# Substitutions in a minibinder against a glutaredoxin domain-containing protein from Sar

Target sequence: MLARLASRSLPTARALRMAAPARLFSDTHDDFKPKYHAAASAEPDDVLKLIQSHVSTYPIMLYMKGTPTSPQCGFSRQVVQIMHAQGVSFDSVNVLDHPEIREGVKEFSQWPTIPQLFVNGEFVGGCDIITDMHKSGELEDLLKPFAK

Starting binder: SDEELNKLFRKVQKQLNEAEKLLKEHPDEEFQADFEIMEQWLRGIEKKLKNRPNLSPERRRRRERILRFRMKYAMRKIREFKRELRRAIRRRRQ

A model of the two together, with the target as the first chain:
């Protein structure tokens, strides 16, 4: 079982799980989160609908390799670090656990790489764009309504 | 505004068209791969500019800021691409 240090990690960063049966996403990071394999084949339209549902439901959504507490690539780690510096709550999906989501989000956004950040359902960019927005102060302005 | 966003998009598209012309005159596999990525970026932006969702004023302004930043980013990368391609062409002539 993977233990999370929710009180010492990002206070609101959450790794979303793709589950069948109906799986509810939690606001807390101290919860034990069982593994669900992505063995269930999904039709492409169903995957796009799921992504639309996620980015519409969660104000800030990050599709990444790994989780906020354990990023699995340098680009994903860099975006997580930037989001931490912004002091905002966000949700994430580990695309390494969900190959259909990994490919589906590229079609959804028309962007070929991971990570991908969404704010209020709008695709903002990947690592390069987010880094540039951070350096320019534009990301802070964009995220102001969500900052604590 | 929509007019300002469309004007900026046309400027970015013009830069990409110039890059394509240069690449067709001087084919290069690595530059071709980068060009196709930039082309995909513009297709995504164009799709968003043509899709006019009914958004609150706050969300509309956020969307416009995002699209404007994405276009300015693309403009900078296309200009860098053209500079690097021209540099590569000069090296081959020497």

Binding was never measured; all structures and outcomes here are computed predictions.

## 1. Arg65Met, Phe69Tyr

With Arg65Met and Phe69Tyr in helix 3, the binder was predicted to bind far worse than the starting design, which remained the template for further substitutions. Arg65 had formed salt bridges with target Glu138 and Asp141, whereas neutral Met65 only rested against target Met133 and Glu138. Tyr69 kept most of the phenylalanine's packing and hydrogen-bonded to target Ser136 and Glu138. The binder shifted, and its Lys48 lost a salt bridge to target Glu122. The lost charge pairs may have outweighed the new hydrogen bonds.

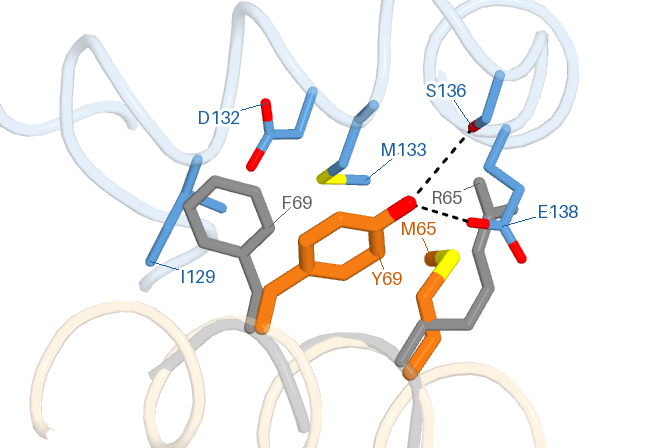
Phe69Tyr and Arg65Met near target Ile129, Asp132, Met133, Ser136 and Glu138, with the old binder laid onto the new pose (old side chains gray, new orange, target residues blue). In every panel, a dashed line is a polar contact in that particular model; the text follows the consensus of the predictions, so the two can differ.

## 2. Glu58Asp, Arg62Val, Tyr73Lys

Predicted affinity decreased sharply with Glu58Asp, Arg62Val and Tyr73Lys, and this helix 3 variant could not be placed reliably. In the template, Glu58 only grazed target Pro145, but Arg62 lay against target Leu142 and Phe146, and Tyr73 covered target Asp128 and Ile129, hydrogen-bonding to the aspartate. Losing a long side chain and an aromatic ring plausibly removed too much packing.

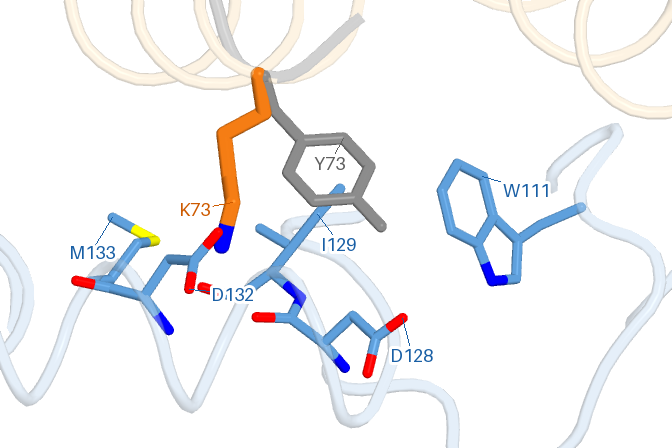
Tyr73Lys near target Trp111, Asp128 and Ile129, with the variant laid onto the template's pose.

## 3. Met38Leu, Gln40Met

The helix 2 pair Met38Leu and Gln40Met scored far below the template. Neither residue at position 38 touched the target consistently, while Met40 kept the glutamine's contact with target Gln110 and added Pro112. The binder moved, separating its Arg62 from target Phe146 and breaking its Arg63 salt bridge to target Glu122. The local contacts did not explain the decline.

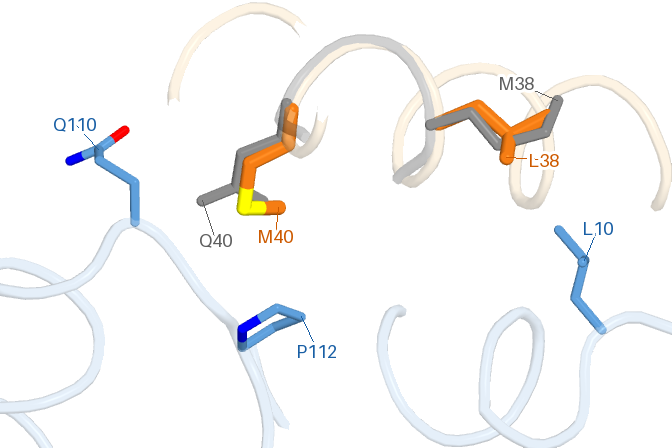
Gln40Met and Met38Leu with target Leu10, Gln110 and Pro112, the old binder laid onto the new pose.

## 4. Ile37Met, Phe69Trp, Tyr73Lys

A variant carrying Ile37Met, Phe69Trp and Tyr73Lys was predicted to bind much worse, with no dependable binding mode. Binder Ile37 had touched target Pro112, and Phe69 had sat among target Ile129, Asp132, Met133 and Glu138, where tryptophan may be too bulky. Both variants with Lys73 had now fared badly, which suggested a role for the tyrosine without isolating it.

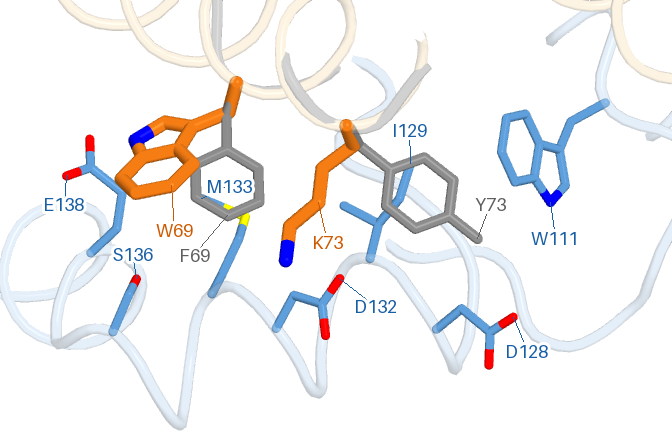
Phe69Trp and Tyr73Lys near target Asp128, Ile129, Asp132 and Met133, with the variant laid onto the template's pose.

## 5. Lys48Glu, Arg59Met

Lys48Glu with Arg59Met brought a large decrease in predicted affinity and left the binder's position uncertain. Lys48, in helix 2, had paired with target Glu122, and Arg59, in helix 3, had leaned on target Asn120. Reversing the charge at 48 probably turned attraction into repulsion, although the loss of Arg59 may also have contributed.

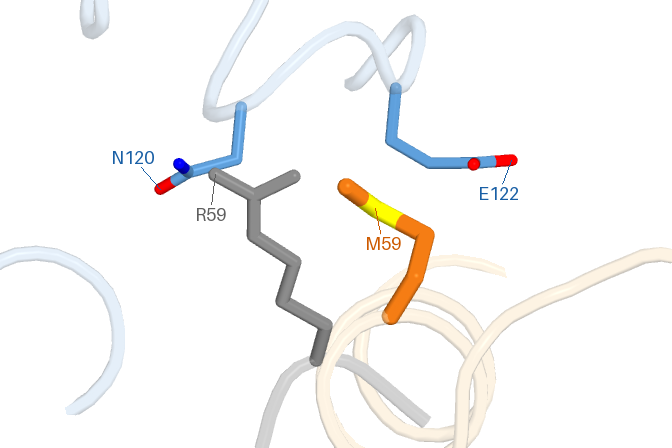
Arg59Met near target Asn120 and Glu122, with the variant laid onto the template's pose.

## 6. Glu58Asp, Arg70Thr

Glu58Asp and Arg70Thr together scored far below the template, and no convincing complex emerged. Binder Glu58 had been peripheral, whereas Arg70 had reached from helix 3 to Phe123 on a target strand. Threonine is probably too short for that span, and its branched side chain is less suited to a helix.

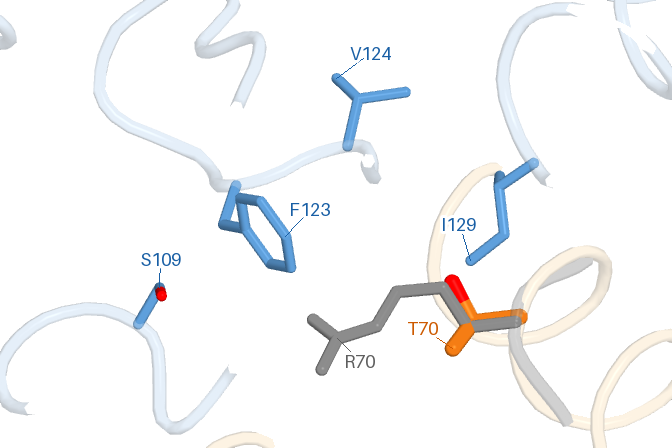
Arg70Thr near target Phe123, Val124 and Ile129, with the variant laid onto the template's pose.

## 7. Ile37Ala, Gln40Met, Trp41Met

Predicted affinity increased with Ile37Ala, Gln40Met and Trp41Met, and this variant became the template. All three faced a target loop from helix 2. Ala37 still touched target Pro112, Met40 extended the glutamine's Gln110 contact to Trp111 and Pro112, and Met41 added Pro112 to the tryptophan's Trp111 contact. The binder resettled, its Arg70 gaining target Trp111 and Ile129 while its Arg59 left target Asn120.

Smaller or more flexible nonpolar side chains may have fitted the loop more closely. Gln40Met also appeared in variant 3, so any benefit from it seemed to depend on the accompanying substitutions.

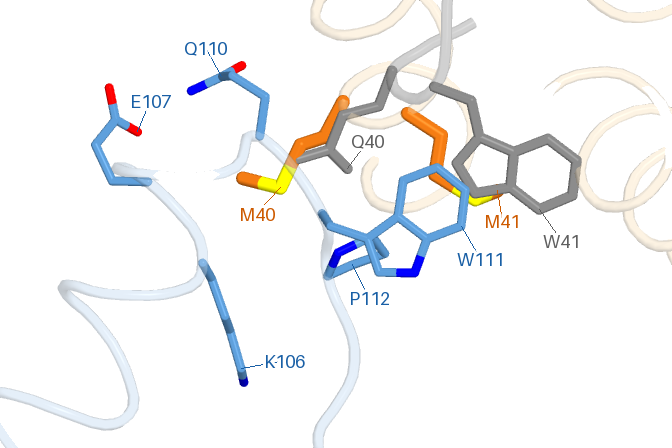
Gln40Met and Trp41Met beside target Gln110, Trp111 and Pro112.

## 8. Phe69Tyr, Arg76Lys

The variant with Phe69Tyr and Arg76Lys was predicted to bind better, and both substitutions were carried forward. Tyr69 kept the ring's contacts with target Asp132, Met133 and Glu138, added Ile129, and hydrogen-bonded to Ser136 and Glu138. Lys76 paired with target Asp128, where the arginine had paired with Asp132, and binder Lys72 took over Asp132. Tyrosine suits a nonpolar patch with a polar rim, and here, unlike in variant 1, Arg65 was retained. Neither substitution could be credited alone.

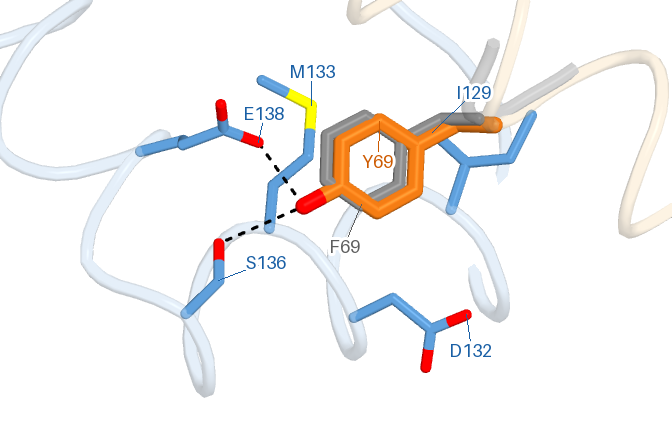
Phe69Tyr among target Ile129, Asp132, Met133, Ser136 and Glu138.

## 9. Met40Phe, Tyr69Arg

Met40Phe plus Tyr69Arg lowered predicted affinity greatly. Phe40 kept the methionine's loop contacts and added target Lys106. Arg69 hydrogen-bonded to target Ser136 and formed a salt bridge with Glu138, but no longer lay against Asp132. The binder shifted, and its Lys72 lost target Asp132. A charge pair may have been a poor replacement for the ring at 69, or the rigid ring at 40 may have displaced the helix.

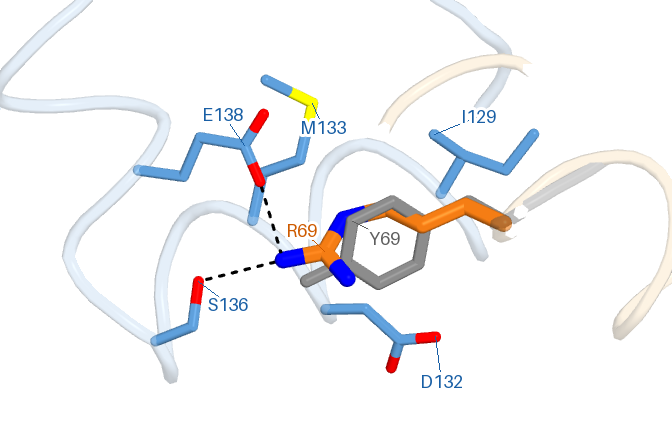
Tyr69Arg near target Asp132, Ser136 and Glu138, with the old binder laid onto the new pose.

## 10. Arg65Pro, Tyr69Phe

Arg65Pro and Tyr69Phe scored about level with the template, which was kept. Pro65 touched target Glu138 without the arginine's salt bridge, and Phe69 lost the tyrosine's hydrogen bonds and its contact with target Ile129. New contacts, from binder Asp34 to target Phe25 and binder Arg63 to target Glu122, may have compensated. Neither Arg65 nor the hydroxyl at 69 appeared essential here, even though proline usually strains a helix.

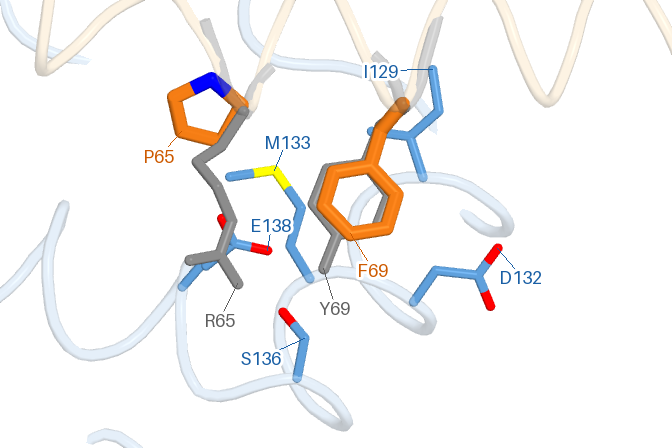
Tyr69Phe and Arg65Pro near target Met133, Ser136 and Glu138, with the old binder laid onto the new pose.

## 11. Ala37Val, Arg70Phe

With Ala37Val and Arg70Phe, the binder was predicted to bind worse, and the template stood. Val37 added target Phe25 to the alanine's Pro112 contact. Phe70 kept the arginine's packing with target Trp111, Phe123 and Ile129 and added Val124, but could not hydrogen-bond to the Phe123 backbone. The extra nonpolar contact apparently did not make up for that bond, though valine may also have crowded the loop.

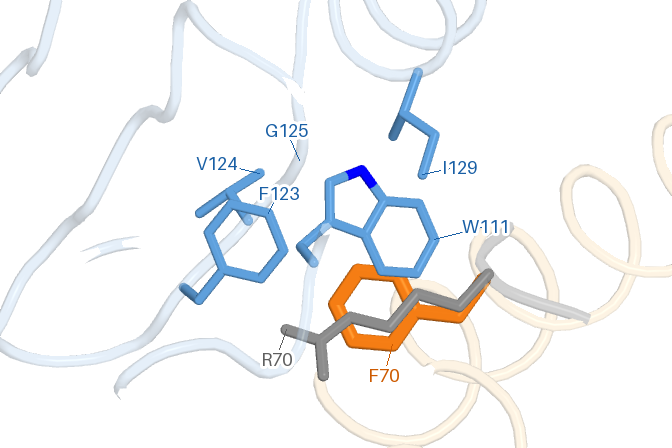
Arg70Phe near target Trp111, Phe123, Val124 and Ile129, with the old binder laid onto the new pose.

## 12. Met40Tyr, Arg43Leu

A steep decrease in predicted affinity followed Met40Tyr and Arg43Leu. Position 43 only brushed target Gln110 before and after. Tyr40 kept target Gln110 but lost Trp111 and Pro112 as the binder moved. Together with variant 9, this suggested that flexible methionine suits the loop better than an aromatic ring.

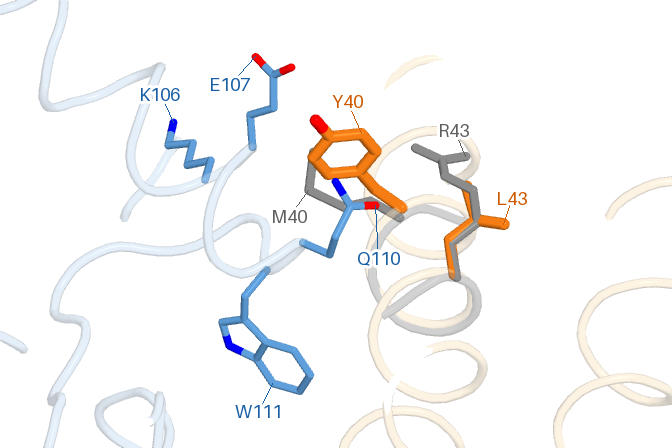
Met40Tyr and Arg43Leu near target Lys106, Gln110 and Trp111, with the old binder laid onto the new pose.

## 13. Lys48Arg, Arg70Gln

Lys48Arg with Arg70Gln scored above the template and replaced it. Arg48 gave up the lysine's salt bridge to target Glu122, instead hydrogen-bonding to the backbone of target Ser109 and lying against Phe123. Gln70 preserved the arginine's packing and its bond to the target Phe123 backbone, and added one to the Val124 backbone. An amide can both donate and accept hydrogen bonds, which probably suits this strand.

Binder Arg43 also bonded to target Gln110 and binder Ile45 met target Trp111, while binder Lys72 lost its salt bridge. Either substitution could have driven the gain.

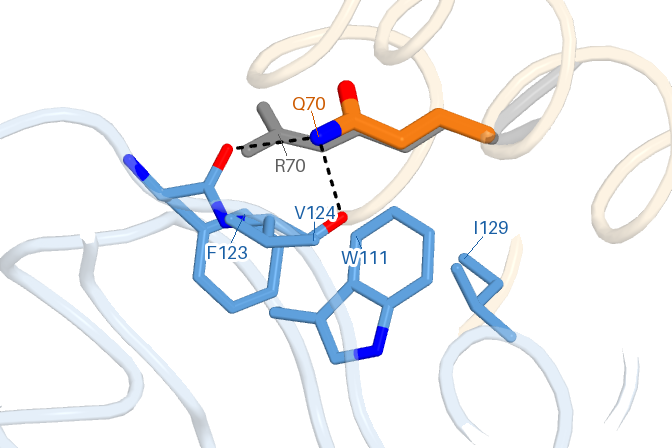
Arg70Gln near target Trp111, Phe123, Val124 and Ile129, with the old binder laid onto the new pose.

## 14. Ala33Arg, Met75Leu

Predicted affinity was essentially unchanged by Ala33Arg and Met75Leu, and neither was kept. Ala33, in helix 2, had skimmed target Ala22, while Arg33 and both residues at 75 found no lasting partner. Binder Arg43 lost its hydrogen bond to target Gln110 at no evident cost.

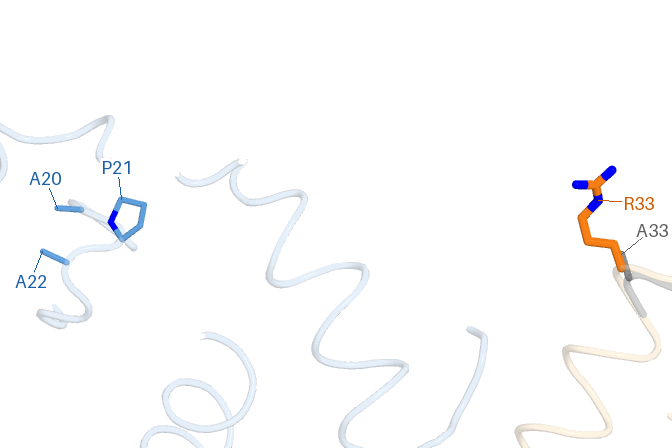
Ala33Arg near target Ala20, Pro21 and Ala22.

## 15. Asn6Trp, Lys21Glu

The variant with Asn6Trp and Lys21Glu was predicted to bind about as well as the template, which stayed. Both positions lay in helix 1 and made no persistent target contact before or after, which likely explains why added bulk and a reversed charge mattered so little.

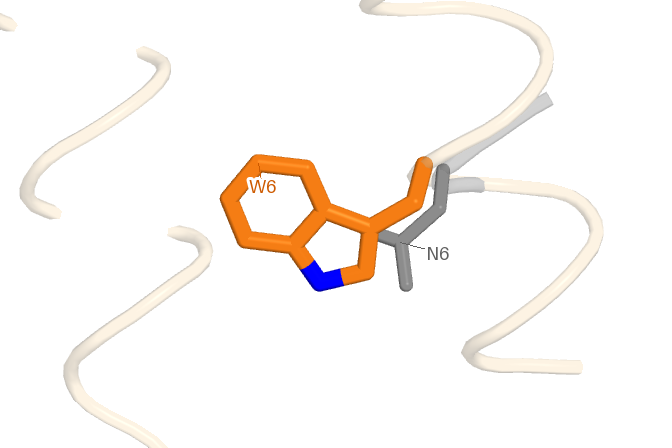
Asn6Trp, with no target residue close enough to be drawn.

## 16. Glu36Asp, Met41Phe, Tyr69Asp

Glu36Asp, Met41Phe and Tyr69Asp scored far below the template, leaving no trustworthy placement. Binder Glu36 had no regular partner, but Met41 had nestled against target Phe25 and Trp111. Asp69 removed the ring and would put a negative charge near target Asp132 and Glu138. Repulsion there was a likely cause, possibly compounded by the stiffer side chain at 41.

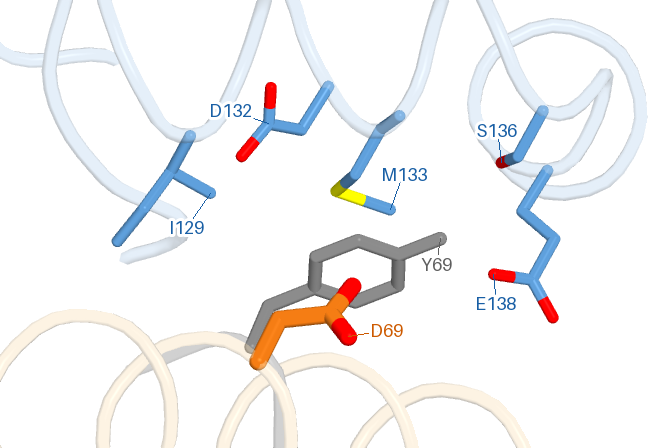
Tyr69Asp near target Asp132, Ser136 and Glu138, with the variant laid onto the template's pose.

## 17. Ala33Arg, Glu80Arg

Ala33Arg and Glu80Arg left predicted affinity about the same and were not adopted. Neither arginine held on to the target, whereas Ala33 had been just within reach of target Ala22 and Glu80, in helix 3, had touched Leu24. The binder shifted, and its Asp34, Ala37 and Met38 lost contacts with target Leu24 and Phe25, suggesting that this loop contributed little.

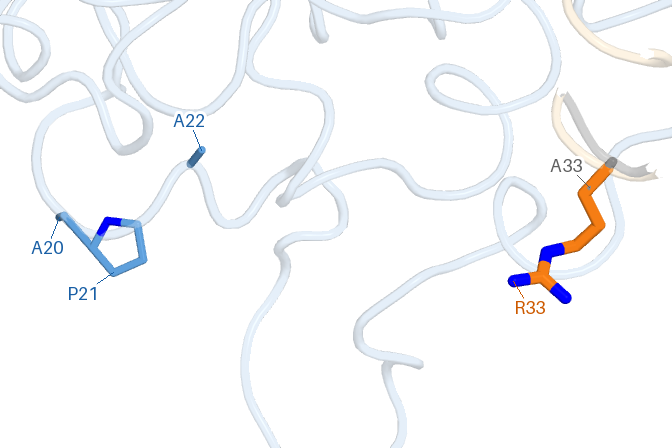
Ala33Arg beside target Ala20, Pro21 and Ala22.

## 18. Asn6Trp, Phe81Leu

Asn6Trp with Phe81Leu scored on a par with the template, which was retained. Position 6 again stayed clear of the target. In helix 3, Leu81 lost the phenylalanine's contact with target Leu24, another sign that this contact was dispensable.

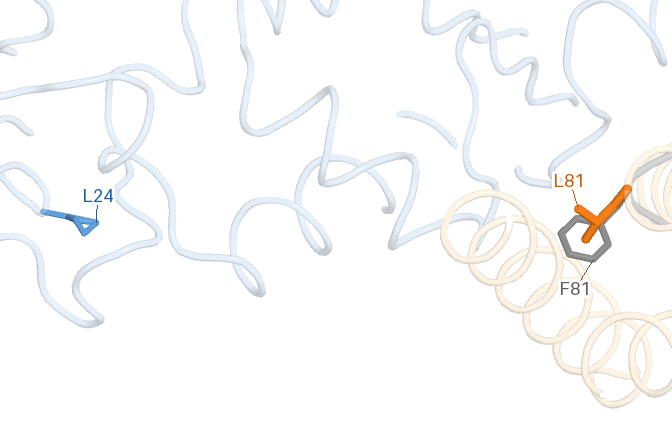
Phe81Leu near target Leu24.

## The final design and what the target wants

Variant 13 was the best overall, predicted to bind far better than the starting design and with a confidently modelled interface. It carried Ile37Ala, Gln40Met, Trp41Met, Lys48Arg, Phe69Tyr, Arg70Gln and Arg76Lys.

Final binder: SDEELNKLFRKVQKQLNEAEKLLKEHPDEEFQADFEAMEMMLRGIEKRLKNRPNLSPERRRRRERILRYQMKYAMKKIREFKRELRRAIRRRRQ

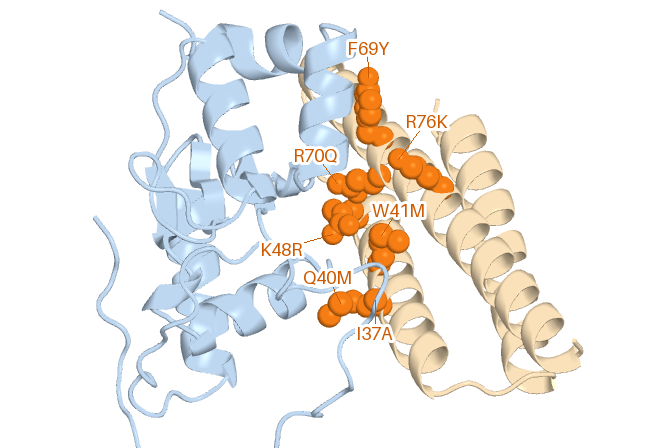
The whole final complex, with the target pale blue, the binder pale orange and side chains that differ from the start as orange spheres.

Since substitutions were always combined, preferences at single positions remain inferences. On helix 2, the predictions favored alanine at 37 and flexible methionines at 40 and 41 around target Gln110, Trp111 and Pro112, with arginine at 48 reaching target Ser109 and Phe123.

On helix 3, they favored tyrosine or phenylalanine at 69 over target Met133, and glutamine at 70 to hydrogen-bond with the backbone of target Phe123 and Val124. The best design also kept Tyr73 against target Asp128 and Ile129, and Arg62 and Ile66 against target Leu142. Helix 1 and the contacts with target Leu24 and Phe25 seemed to matter little.

The predictions argued against aromatic rings at 40, charged residues or tryptophan at 69, threonine or phenylalanine at 70, lysine at 73, and a negative charge at 48 near target Glu122.